Engineer: A loop tryptophan, next to a histidine at the end of a helix, marks this site on D,D-heptose 1,7-bisphosphate phosphatase from Rhodospirillales.

The target sequence is: MIAPKQPKPAAFLDRDGVLNLDIGYAHRPDQISWVVGAKAAVQLLNQRGYWVFVVTNQAGIARGLYDQKAVNDLHLWMASEMRQAGAVIDDFRFAAFHPDFDDGRFSAQSDWRKPGPGMILDLQAHWPVIQDGSFLIGDRDSDVAAAKAADLPGFLFDGDDLLATIKNILRQLDSASVAVESPDNRHK

The starting design, a 63-residue minibinder, is: MTLEEVKELDDKEFKELAKKLDKFLKEQQLGSIQVNEDDKQIYFPEYTEEEAIEIIKYVEENN

Predicted complex (target, then binder):
């Protein structure tokens, strides 16, 4: 039978505006331009012992602009492109539900759409995620709100260099871990 | 059941199999499946085809 997975903290990454440039409704490989430092950032997270997950709202499905197969195929292609660069995205979730285009097909997963935490919680249920050290990075307020709803730190990406941003996040989280392990700070 | 035999299931049978597989992987924290209901495809990103067939067989035998 299949071997157990080693528990790890997780980095939850938005897709559009974080990994790839946001052109609106990207759903084909030829529409993907990688953000500066995206592949190196994923590789760094792998090297630091993180699961790397993508959590993305995909209202284009509810709007009928493309379907779940197109999104699944795109995500497989993105994972393959990352592997060619020596980086691993471990899993993806997308939210097909949108309240303005709700015809009932996706309403059972309405909490998956950010700012709801459903995609994050589903990944945590399927993968052995260590909560301590886990975080989310996105480019919208709804991303940070989804992280808060899942009891994770959320960081807002400004669109510049994802590798530099991830390095800063990891440094910040390492400093918090060291402070927690200090015996007593009451006399400082 | 093979991945080709999965394509021969009716819609209700396919959805029930996908639910059982997702439940098993979730309970064991073994990752996820990807499902395309239109083509009746189940993809196991973390596993070889042989491993996927063994998982399907195990889930069918224990349900």
């Amino acid at each position: 039978m299949i071997a157990p997975k080693q528990p790890k903290p997780a980095a939850f990454l938005d897709r559009d505006g974080v990994l790839n440039l946001d052109i609106g409704y990207a759903h084909r490989p030829d529409q993907i331009s990688w953000v500066v430092g995206a592949k190196a950032a994923v590789q760094l997270l792998n090297q630091r012992g993180y699961w790397v997950f993508v959590v993305t709202n995909q209202a284009g499905i509810a709007r009928g602009l493309y379907d779940q197969k197109a999104v699944n195929d795109l995500h497989l292609w993105m994972a393959s492109e990352m592997r060619q660069a020596g980086a691993v995205i471990d899993d993806f979730r997308f939210a097909a539900f949108h309240p303005d285009f709700d015809d009932g097909r996706f309403s059972a997963q309405s909490d998956w759409r950010k700012p709801g935490p459903g995609m994050i919680l589903d990944l945590q249920a399927h993968w052995p995620v260590i909560q301590d050290g886990s975080f989310l990075i996105g480019d919208r307020d709804s991303d940070v709100a989804a992280a808060k709803a899942a009891d994770l730190p959320g960081f807002l990406f400004d669109g510049d260099d994802l590798l530099a941003t991830i390095k800063n996040i990891l440094r910040q989280l390492d400093s918090a871990s060291v402070a927690v392990e200090s015996p007593d700070n009451r006399h400082k | 059941m093979t991945l080709e035999e999965v394509k021969e299931l009716d819609d209700k049978e396919f959805k029930e199999l996908a639910k059982k597989l997702d439940k098993f992987l979730k309970e064991q924290q073994l990752g996820s499946i990807q499902v395309n209901e239109d083509d009746k495809q189940i993809y196991f990103p973390e596993y070889t085809e042989e491993e996927a067939i063994e998982i399907i067989k195990y889930v069918e035998e224990n349900n």

Analyst: None of these binders has been made or assayed, so every structure and binding effect is a prediction.

Engineer: Is the effect of the binder mutation L30->I on affinity positive, negative, or null?

Analyst: Negative, as predicted, so leucine stays. Both versions of this loop residue rest against target I2. Isoleucine even adds a backbone hydrogen bond with target H126, and binder D39 gains a salt bridge to target K69, so the contacts don't explain the loss.

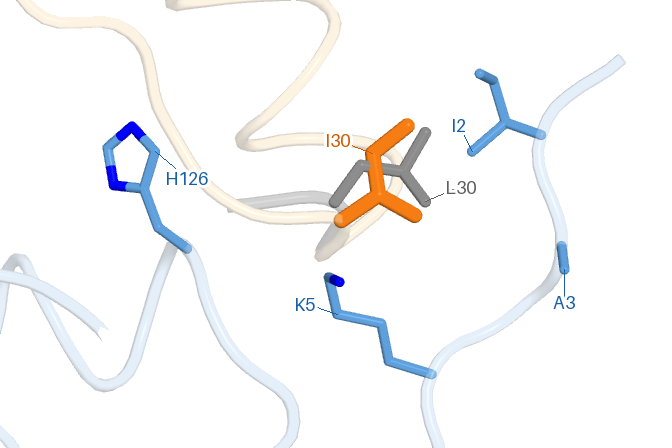
L30->I, with the old side chain in gray, the new one in orange, and target I2, A3, K5 and H126 in blue. These views use one predicted model apiece and draw its polar contacts as dashes; the discussion ignores those that don't recur across predictions.

Engineer: How does Y47->F fare against the best design so far?

Analyst: Far worse in the predictions. The loop tyrosine touches target I2, whereas the variant has no reliable placement. Only a hydroxyl is removed, which suggests that this polar group matters.

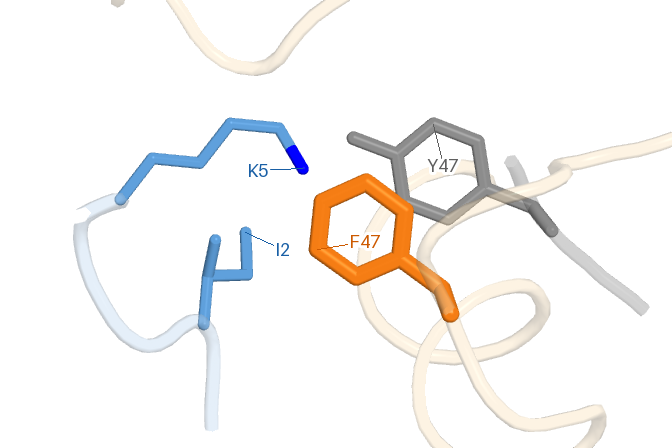
Y47->F beside target I2 and K5.

Engineer: Does binding survive S32->I intact?

Analyst: No, it is predicted to weaken sharply. This loop serine hydrogen-bonds to target D91 and R93, and with isoleucine no convincing complex emerges. A branched hydrocarbon cannot offer those bonds to the charged pair.

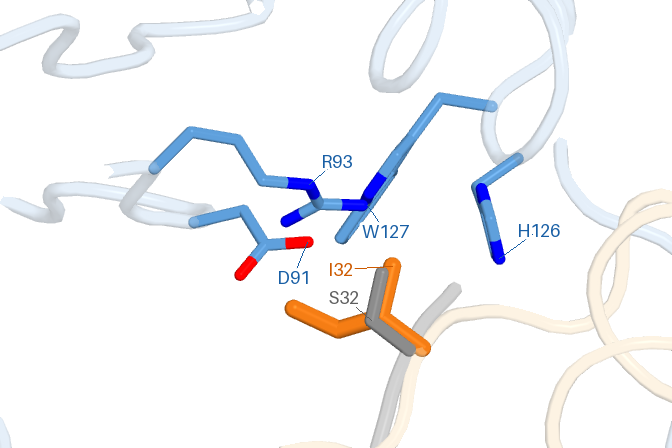
S32->I laid onto the earlier pose, with target D91, R93, H126 and W127.

Engineer: True or false: S32->E would cost the binder some of its binding.

Analyst: True, and the predicted loss is large, leaving the binding mode uncertain. Glutamate could in principle pair with target R93, but it is longer than serine and might repel target D91. Both replacements point to a need for something small and polar.

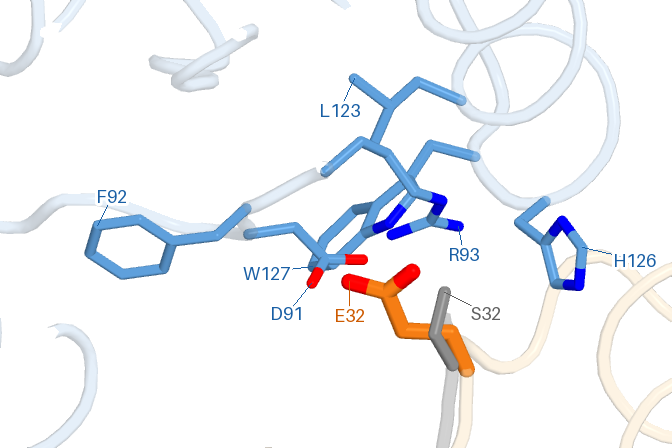
S32->E overlaid on the earlier pose, near target D91, F92 and R93.

Engineer: Would L30->K be a step backward?

Analyst: Yes, modelled binding worsens greatly. Leucine gives target I2 a nonpolar partner, while the charged lysine variant cannot be placed with confidence. Since isoleucine also falls short, both shape and hydrophobicity probably count.

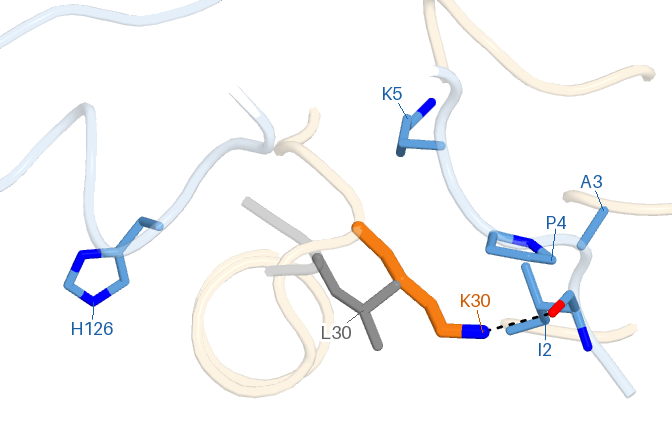
L30->K with target I2, K5 and H126.

Engineer: Predict the outcome of Q29->A on complex formation.

Analyst: It is predicted to be strongly disfavored. This loop glutamine hydrogen-bonds to the target backbone at Q124 and W127 and lies against target W127 and P128. Alanine yields no dependable pose, plausibly because a methyl has neither the reach nor the polar groups.

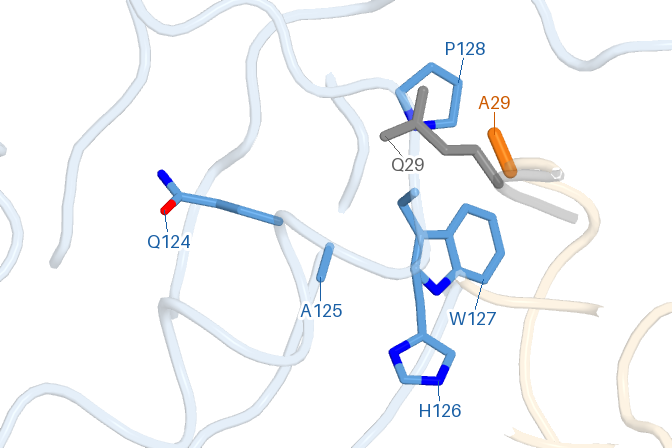
Q29->A superimposed on the earlier pose, by target Q124, W127 and P128.

Engineer: Is D22->Y positive, negative, or null for affinity?

Analyst: Strongly negative, by prediction. From the binder's second helix, aspartate hydrogen-bonds to target H126. With tyrosine the docking is uncertain, and the bulky ring may be unable to reproduce that short polar link.

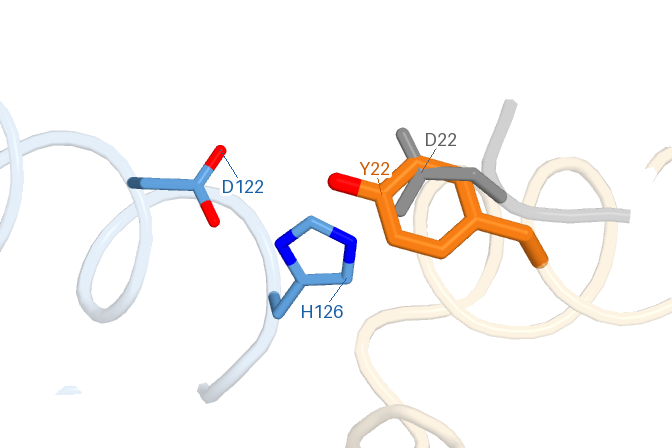
D22->Y near target D122 and H126.

Engineer: Briefly, how does E51->Q compare with the best design so far?

Analyst: It is expected to fare about equally. Either side chain in the binder's third helix meets target I2, so the charge seems dispensable. The starting design remains the best so far.

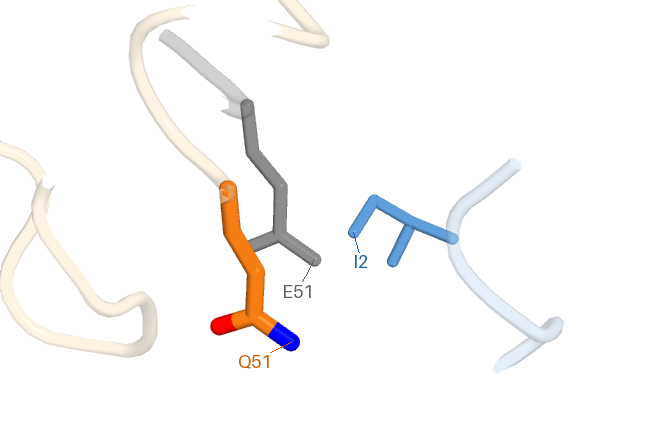
E51->Q next to target I2.

Engineer: Does binding come through P45->V intact?

Analyst: Yes, and it is predicted to improve, so this mutation is kept. The loop proline has no lasting contact, but valine packs against target F92 and makes a backbone hydrogen bond to target R83. Binder Y43 also picks up target N72. Removing proline's ring may let the loop settle closer while presenting a nonpolar side chain.

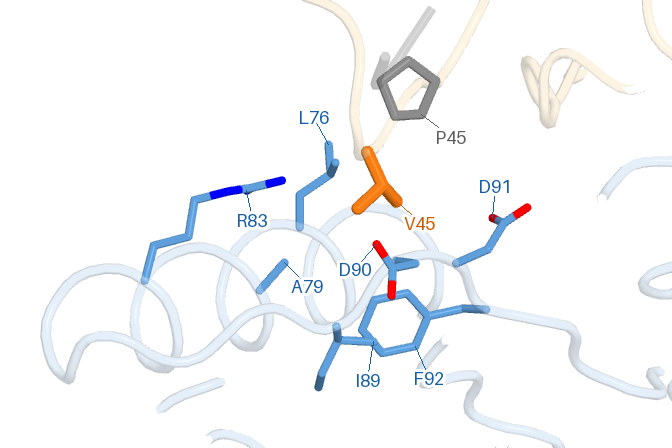
P45->V among target L76, A79, R83 and F92.

Engineer: True or false: adding E46->S would sacrifice some binding.

Analyst: False, computed binding increases, and the serine carries forward. This loop position gives up a salt bridge to target K5 but still touches target W127. Binder L30, Q34 and N36 gain contacts with target K5, N72 and K69, respectively. A smaller residue may allow a closer overall fit that outweighs the lost charge pair.

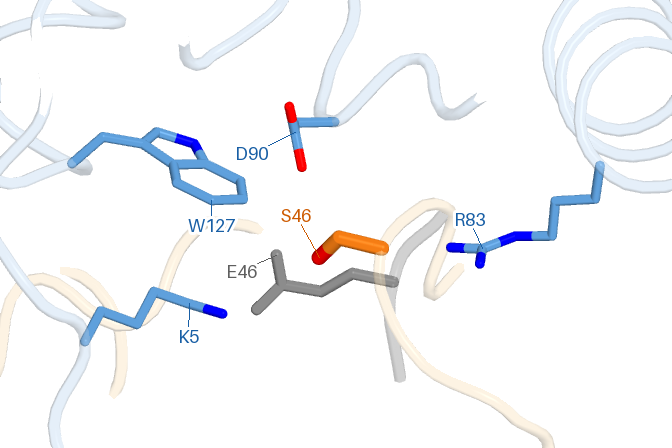
E46->S with target K5, R83, D90 and W127.

Engineer: Would G31->K set this binder back?

Analyst: Yes, predicted binding falls steeply. The loop glycine bonds backbone to backbone with target H126, and the lysine variant finds no credible docking. That close approach probably needs glycine's small size or flexibility.

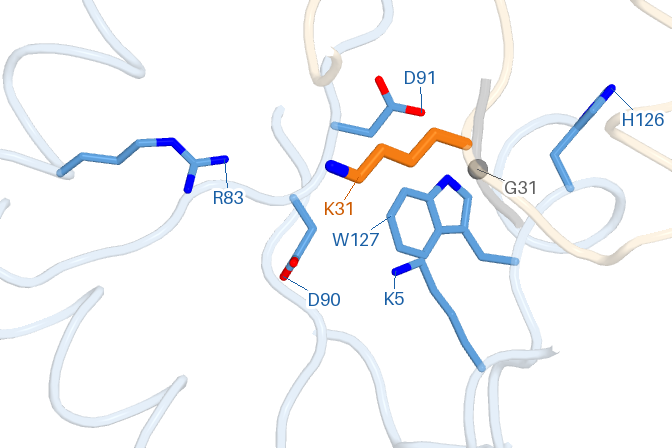
G31->K amid target D90, D91, H126 and W127.

Engineer: What is the forecast for complex formation with Q28->M?

Analyst: It is predicted to be essentially unaffected, so glutamine stays. Neither residue at this position in the binder's second helix keeps contact with the target, which likely explains the indifference.

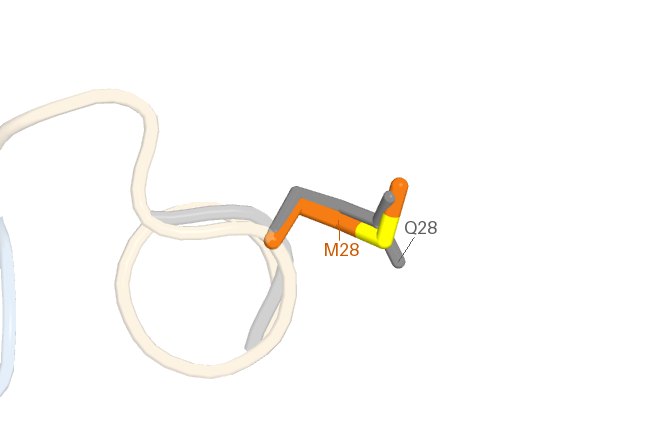
Q28->M, with no target residue close enough to draw.

Engineer: Does A18->V have a positive, negative, or null effect on affinity?

Analyst: About null, as modelled, and it is not kept. This position is also in the second helix, and neither alanine nor the larger valine engages the target steadily.

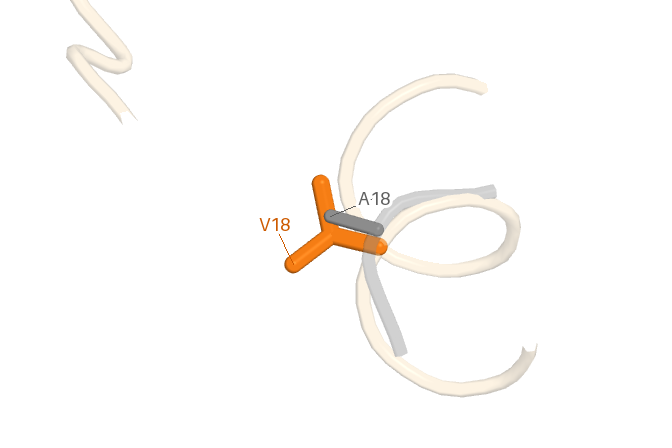
A18->V, with no target residue in drawing range.

Engineer: How does Q34->I fare beside the best design so far?

Analyst: About equally in the predictions, so glutamine remains. On the binder's first strand, it touches target N72, while isoleucine reaches target L76 too. Binder V35 and N36 gain hydrogen bonds to target N72, and binder Q29 gains one to the backbone of target Q124. However, binder L30, Q41 and Y43 lose contacts with target K5, K69 and N72, respectively. The gains and losses may cancel.

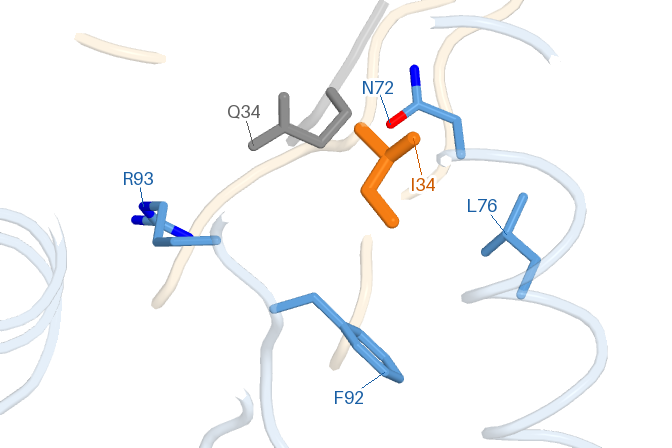
Q34->I with target N72, L76, F92 and R93.

Engineer: Does binding survive V35->L?

Analyst: Yes, it is predicted to strengthen, and leucine is adopted. Valine on the first strand only grazes target N72, and leucine has no steady contact at all. Elsewhere, binder D38 gains a hydrogen bond to target Q68, binder Q29 bonds to the backbone of target Q124, and binder V45 meets target A79. Binder L30, S32 and Q34 lose their packing against target K5, H126 and N72, respectively. The benefit looks indirect, perhaps through altered packing within the binder.

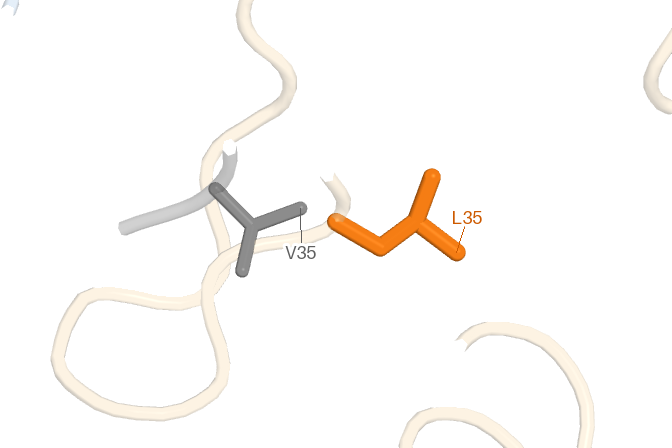
V35->L, with no target residue near enough to show.

Engineer: True or false: Q29->R would cost some binding.

Analyst: False, predicted binding is retained, though without a gain glutamine stays. Arginine hydrogen-bonds to the target backbone at A125 instead of Q124 and W127, and lies along target H126, W127 and P128. Binder V45 loses touch with target A79. Set beside alanine, this suggests that a long side chain able to donate hydrogen bonds is what matters.

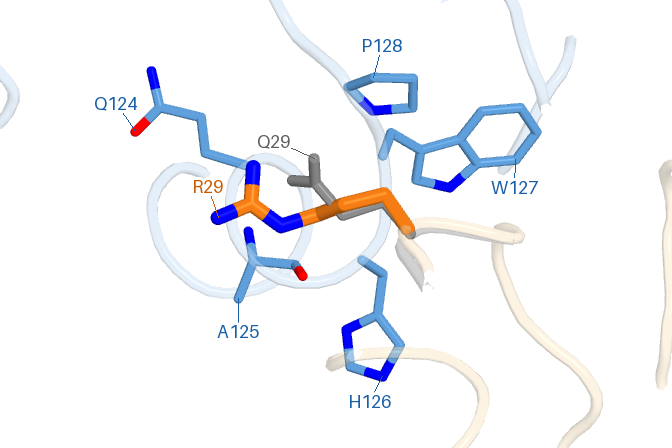
Q29->R alongside target Q124, A125, H126, W127 and P128.

Engineer: Which design is best overall?

Analyst: The one combining P45->V, E46->S and V35->L. It is predicted to bind far better than the start, with a confidently modelled interface.

Its sequence is: MTLEEVKELDDKEFKELAKKLDKFLKEQQLGSIQLNEDDKQIYFVSYTEEEAIEIIKYVEENN

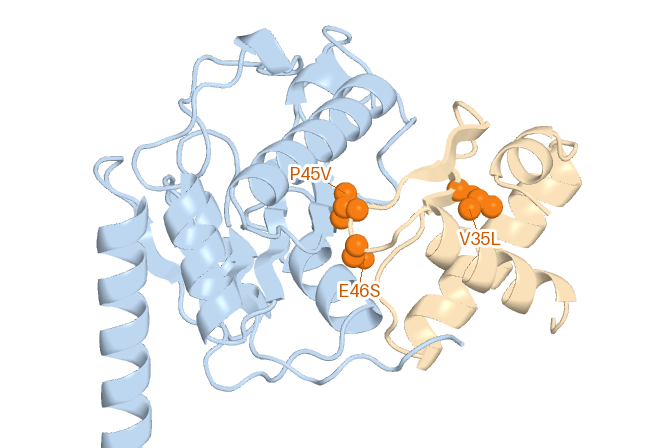
The final complex, with the target pale blue, the binder pale orange, and side chains that differ from the start as orange spheres.

Engineer: What does this target want from a binder?

Analyst: The predictions favor a binder loop fitted closely around target H126 and W127. That means a long hydrogen-bond donor at binder position 29, glycine at 31, and serine at 32 facing target D91 and R93, supported by binder D22 bonding to target H126. They favor leucine at binder position 30 against target I2, and tyrosine at 47, which hydrogen-bonds to target K5 in the final design. The predicted gains come from binder V45 against target A79 and F92, the small S46 beside target W127, and L35, apparently acting indirectly.

They argue against enlarging binder positions 22, 31 or 32, trimming 29 to alanine, putting isoleucine or lysine at 30, or removing the hydroxyl at 47. Added contacts alone are a poor guide, since a mutation can gain a salt bridge and lose predicted affinity, or give one up and improve.